# Minibinder variants against an MGMT family protein

The target is an MGMT family protein from Pseudomonadaceae.

Target sequence: MIDQPPLLPPGADAEARRAAVYLVMAQIPTGKVVSYGEVAAMAGLGRAARWVGRLMSQLPDGTSLPWHRVIGAGGRLSLPAGSAAGHEQRMRLRTEGVTIINDRVDIRRHGWHSSEHSG

Starting binder sequence: MSLEDRERLYAFYLGQIKKLSPETIRQILETFAMESAEAKKIIDAAKSPKTALKNLFKYRAFRDQ

Modelled complex:
Amino acid sequence: MIDQPPLLPPGADAEARRAAVYLVMAQIPTGKVVSYGEVAAMAGLGRAARWVGRLMSQLPDGTSLPWHRVIGAGGRLSLPAGSAAGHEQRMRLRTEGVTIINDRVDIRRHGWHSSEHSG
Amino acid sequence: MSLEDRERLYAFYLGQIKKLSPETIRQILETFAMESAEAKKIIDAAKSPKTALKNLFKYRAFRDQ
């Protein structure tokens, strides 16, 4: 859990949520991964993994945000390997030194731990 | 959202923005501009990338209601 992010207040609109997610996503280090649920928690959205997933599916194709570092629970790569996005995600992760076995990333090795966020 | 809540969240995000590299700020701004004409207007009006990002949070995310 990211230390000390404020929860977004009730009624915060989609723009506030999007901005918070982008801020978290942009800070994921090369060679590290986070789950949709972890991004939601770090962004102050509470349990909102599905909302983060929907936001990720709507990112513009030209974005340089590291969307490829956001993955499913337990290290699962939910984007199909046969899809363009799934292929690109796997290619980028492998270039960064992330090992993928059976559509999973070893989160004990590659998970982004939030020790740097504890103040 | 209350004024107190808005100020608290804004101060938190200002602190985070100060830690970001210029490249990271650019990546966030590019994405917003691709997604929203309103966001692009806010970005284009700012004198620097850091100010643009602060304005997006101030004028879109934490607008006074």

All structures and mutational effects described here come from computation, not from experiment.

## Q27L+E35W

What does Q27L+E35W do to the starting binder?

It is predicted to destabilize the complex severely. In binder helix 2, Q27 hydrogen-bonds to the backbone of target S64, while E35 forms a salt bridge with target R18 and a hydrogen bond with target Y22. The variant cannot be placed reliably, so its contacts are unknown, though tryptophan may be too bulky here. The starting binder remains the parent sequence.

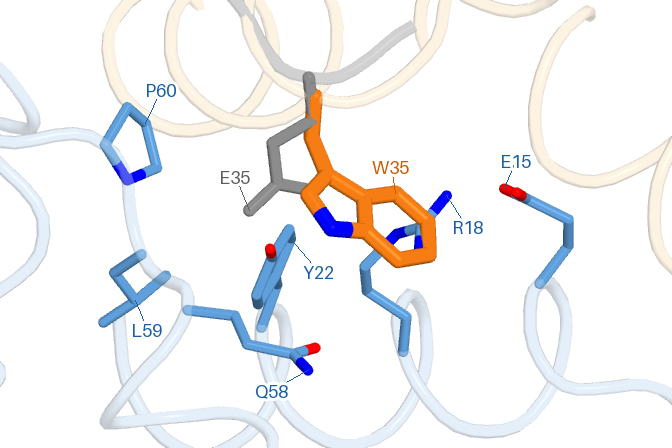
E35W overlaid on the starting pose, with the old side chain gray, the new one orange and target residues, including R18, Y22 and P60, blue. In every panel, a dashed line is a polar contact in that particular model; the text counts only contacts that most of the models share.

## R60L

How does the binder respond to R60L in helix 4?

This mutation is expected to enhance affinity greatly. The arginine pairs with target E15 but also lies near the positive charge of target R18. Leucine rests against E15 without a charge, so relief from repulsion plausibly outweighs the lost salt bridge. R60L joins the parent sequence.

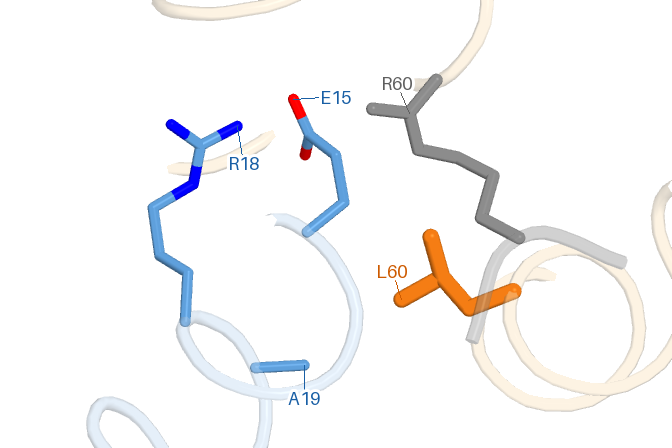
R60L beside target E15, R18 and A19.

## M1L+L20M

What follows from M1L+L20M, at two loop positions?

The pair is predicted to destabilize the complex and is dropped. Binder M1 touches target P9, G11 and A12, whereas leucine reaches only G11. Methionine at position 20 keeps target Q27 and adds L23, which suggests that the cost lies at position 1.

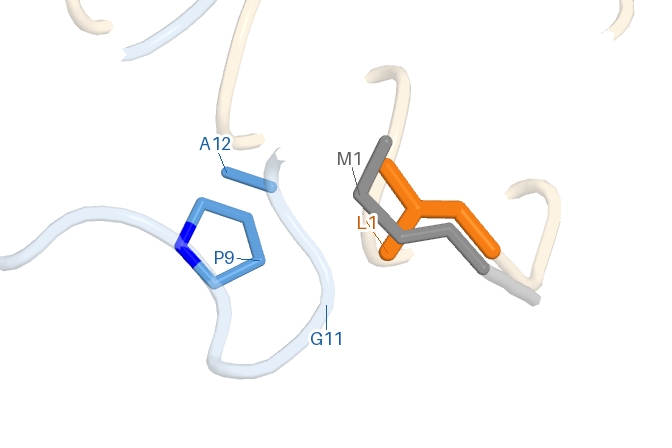
M1L with target P9, G11 and A12.

## D5E+R63K

Does the charge-preserving pair D5E+R63K make a difference?

Predicted affinity is about the same, and the parent sequence stays. Either acid at binder position 5 lies against target P9. Lysine at loop position 63 keeps the salt bridge to target D13 and forms another with E15, without evident benefit.

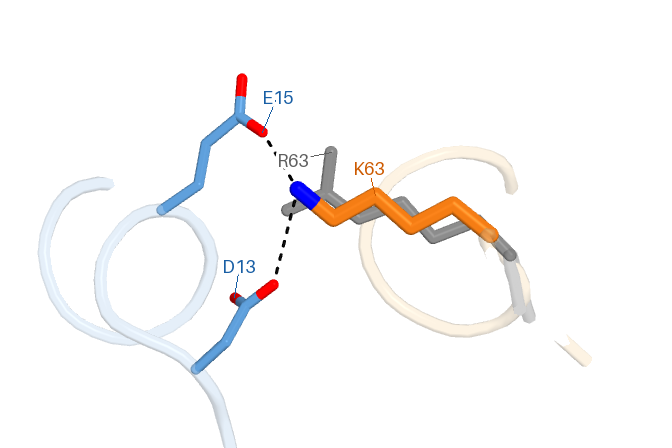
R63K near target D13 and E15.

## M1L

What does M1L do alone?

It is expected to reduce affinity and is not kept. Leucine here touches target P9 and G11 but loses A12. The longer, more flexible methionine probably follows this target loop better.

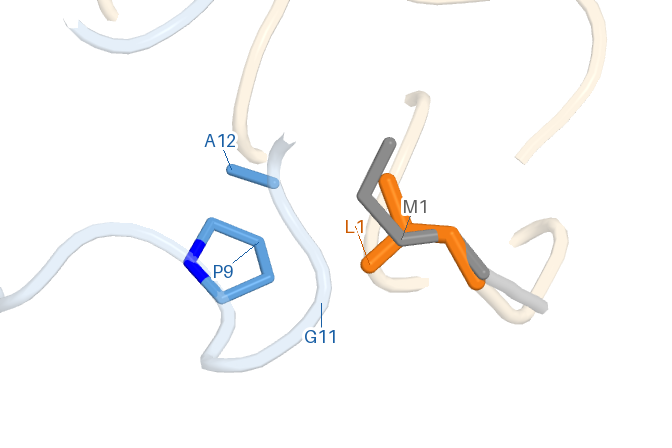
M1L alongside target P9, G11 and A12.

## Y13F+E35D

How does Y13F+E35D compare with the parent sequence?

The modelled complex is about equally stable, so neither mutation is retained. In binder helix 1, F13 gives up the hydrogen bond to the backbone of target A16 but contacts A16, A19, A20 and L23. The shorter binder D35 keeps the salt bridge to target R18 and loses Y22. Added packing may offset the missing hydrogen bonds.

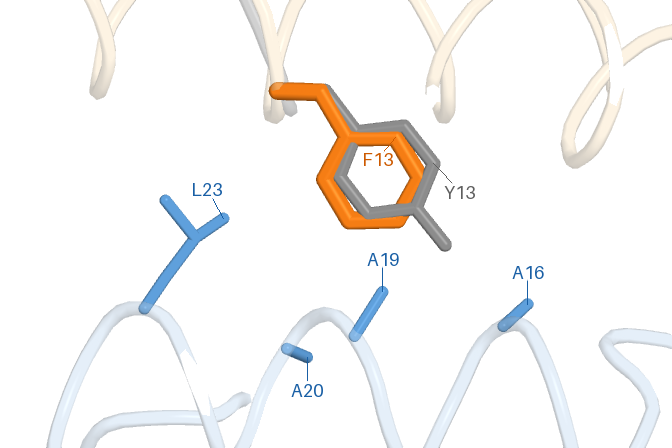
Y13F among target A16, A19, A20 and L23.

## Q27V

What is the effect of Q27V in binder helix 2?

Affinity is expected to stay essentially level, and the parent sequence is unchanged. Glutamine touches target S64, and valine touches both S64 and L65. The position seems to accept either a polar or a small hydrophobic side chain.

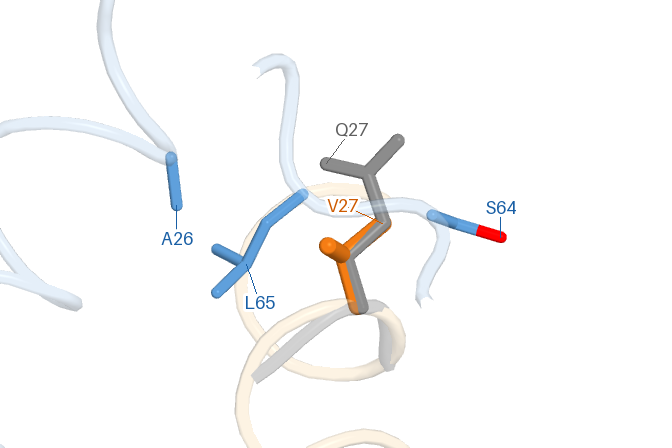
Q27V with target A26, S64 and L65.

## M34Y+E35F

What happens when M34Y+E35F puts two aromatic rings on helix 2?

The variant is predicted to destabilize the complex strongly and is discarded. Binder Y34 keeps target P60 but loses G62 and T63. Binder F35 meets target L59 and P60, giving up the polar bonds to R18 and Y22. Binder T31 also loses its hydrogen bond to target T63, so the rings may be displacing the helix, though neither can be blamed alone.

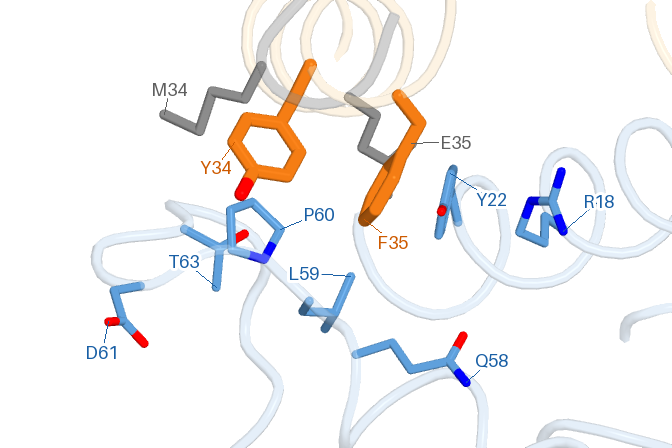
M34Y+E35F with target residues including R18, Y22, L59, P60 and T63.

## Y13T+L20Y

How does Y13T+L20Y fare?

It is expected to reduce affinity sharply, so the parent sequence stands. Binder Y13 normally engages target A16, A19 and L23, and binder L20 touches target Q27. No dependable arrangement emerges for the variant. Losing the ring at 13 and crowding position 20 are both possible causes.

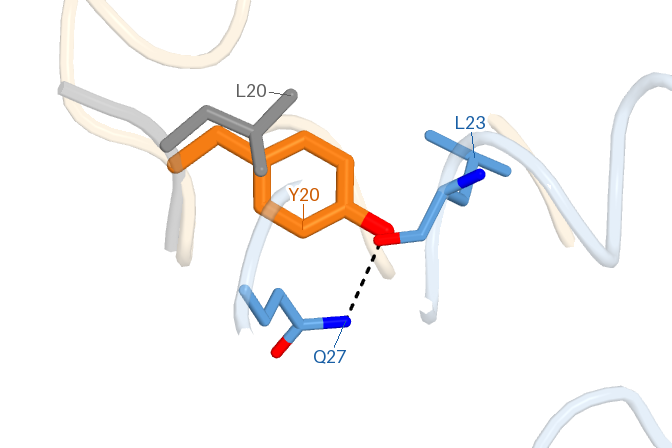
L20Y near target L23 and Q27.

## L20F+E35K

What comes of L20F+E35K?

Together they are predicted to destabilize the complex, and both are set aside. Binder F20 retains target Q27 and adds L23. Binder K35 trades the contacts with target R18, Y22 and P60 for a hydrogen bond to the backbone of Q58. A positive charge near R18 is the likelier cause, echoing the inference at binder position 60.

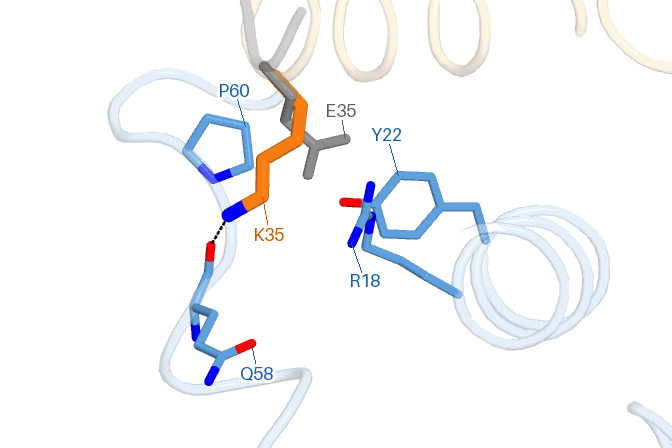
E35K with target R18, Y22, Q58 and P60.

## L20M+I28V

Does L20M+I28V shift the balance?

Computed stability hardly moves, and the pair is not adopted. Binder M20 gains target L23, while the smaller V28 in binder helix 2 keeps L23 and loses A26. The mutations could each be neutral or could cancel.

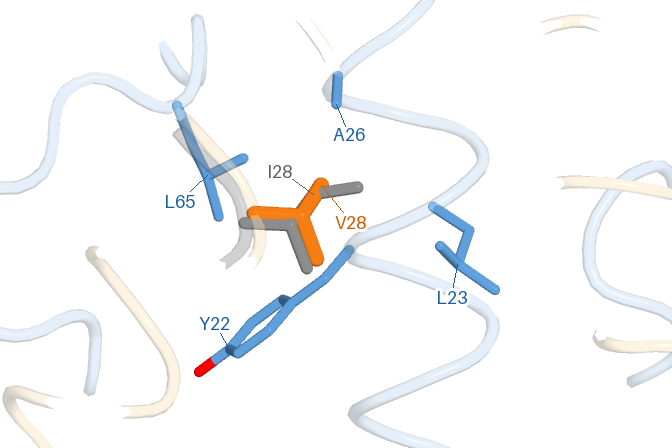
I28V facing target Y22, L23, A26 and L65.

## T24A+E35L

What does T24A+E35L do in helix 2?

This variant is predicted to stabilize the complex and becomes the parent sequence. Alanine at 24 touches target A26, as threonine does. Leucine at 35 forgoes the salt bridge to target R18 and the hydrogen bond to Y22 but still lies against Y22 and P60, whose rings may suit a medium-sized hydrophobic neighbor. Binder K19 and L20 also gain contacts with target Q27 and A26, respectively. The credit cannot be divided between the mutations.

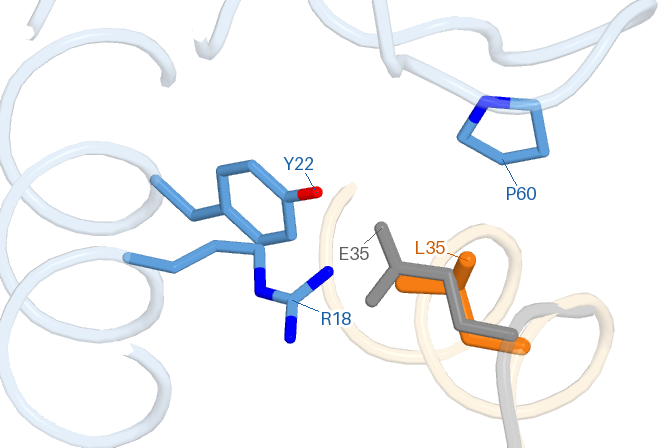
E35L beside target R18, Y22 and P60.

## F12Y

Does the hydroxyl added by F12Y in helix 1 matter?

Little change in affinity is expected, and phenylalanine stays. Tyrosine keeps target L8 and A43, adds A20 and hydrogen-bonds to the backbone of M42, but leaves P5, P6 and G44. The exchange appears roughly even.

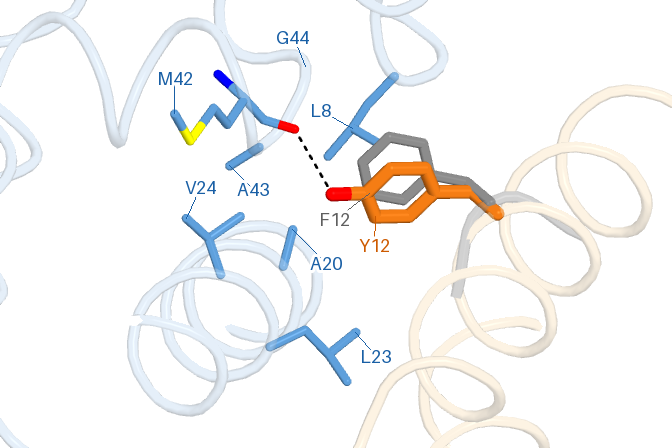
F12Y among target residues including L8, A20, M42 and A43.

## I28V

How does I28V behave alone in the current parent sequence?

It is expected to enhance affinity and is carried forward. Valine again keeps target L23 and loses A26, and binder I17 now reaches L23, while binder M34 and L35 lose target T63 and Y22, respectively. These contacts do not clearly explain the gain. The neutral result of L20M+I28V may reflect either M20 or the different parent sequence.

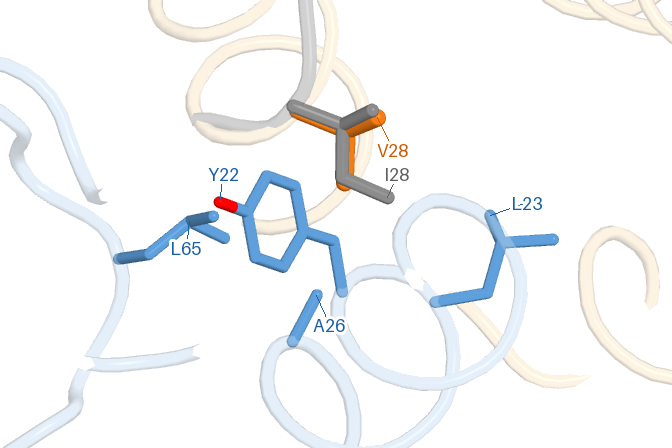
I28V next to target Y22, L23, A26 and L65.

## L9W+T31Q

What results from the larger side chains of L9W+T31Q?

They are predicted to destabilize the complex and are not retained. In binder helix 1, W9 exchanges target P9 for P6, L8 and A16, while binder F12 loses target L8 and A43. Binder Q31 preserves the hydrogen bond to target T63 but swaps P60 for L59. Tryptophan may compete with F12 for space, although either mutation could be responsible.

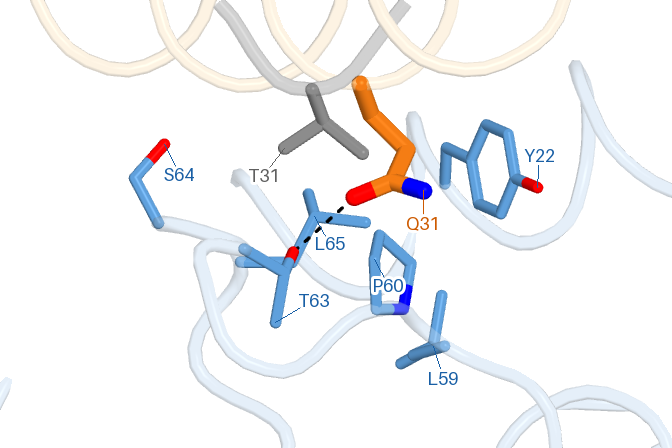
T31Q with target residues including Y22, L59, P60, T63 and L65.

## L60F

What changes with L60F in helix 4?

Predicted stability is much the same, so leucine remains. It only grazes target E15 and A19, whereas phenylalanine sits against A19. That closer contact brings no clear gain supports the idea that removing the charge is what matters here.

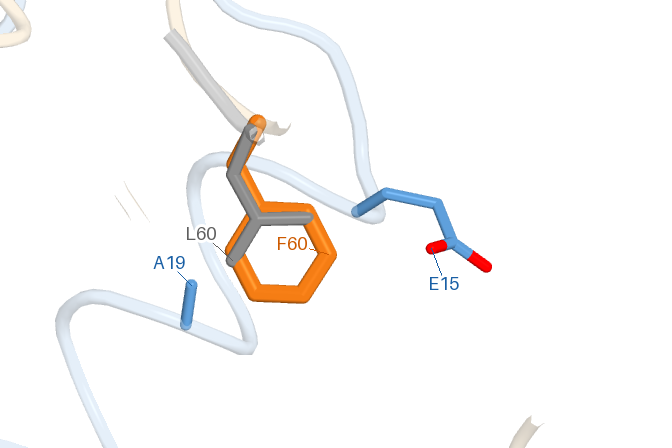
L60F near target E15 and A19.

## T24A+I28V+E35L+R60L

The best design of the series carries T24A+I28V+E35L+R60L. Its interface is modelled with confidence, and the combination is predicted to stabilize the complex greatly relative to the start.

Final binder sequence: MSLEDRERLYAFYLGQIKKLSPEAIRQVLETFAMLSAEAKKIIDAAKSPKTALKNLFKYLAFRDQ

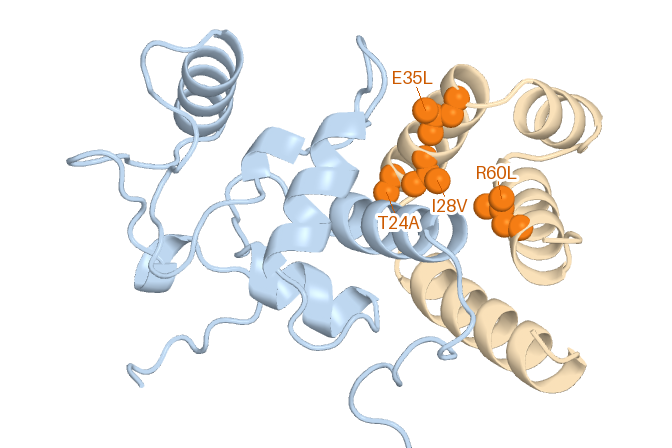
The final complex, with the target pale blue, the binder pale orange and the side chains of T24A+I28V+E35L+R60L as orange spheres.

## What this target wants from a binder

The predictions favor a largely hydrophobic face against target A19, Y22, L23 and A26, supplied by aromatic binder residues at 13, 32 and 57, leucine at 20 and small side chains at 24 and 28. Binder M1 and F12 cover the target's N-terminal loop, with methionine preferred over leucine at 1 and either phenylalanine or tyrosine accepted at 12. Binder T31, M34 and L35 meet the target loop around P60. Hydrogen bonds to target T63 and S64, and a positive residue at binder position 63 beside target D13 and E15, complete the interface.

The clearest predicted preference is for an uncharged, hydrophobic residue over arginine at binder position 60, and positive charge near target R18 seems best avoided at 35 as well. The predictions also disfavor variants with aromatic rings at binder positions 9, 20, 34 or 35, threonine at 13 or glutamine at 31, although these warnings all rest on paired mutations.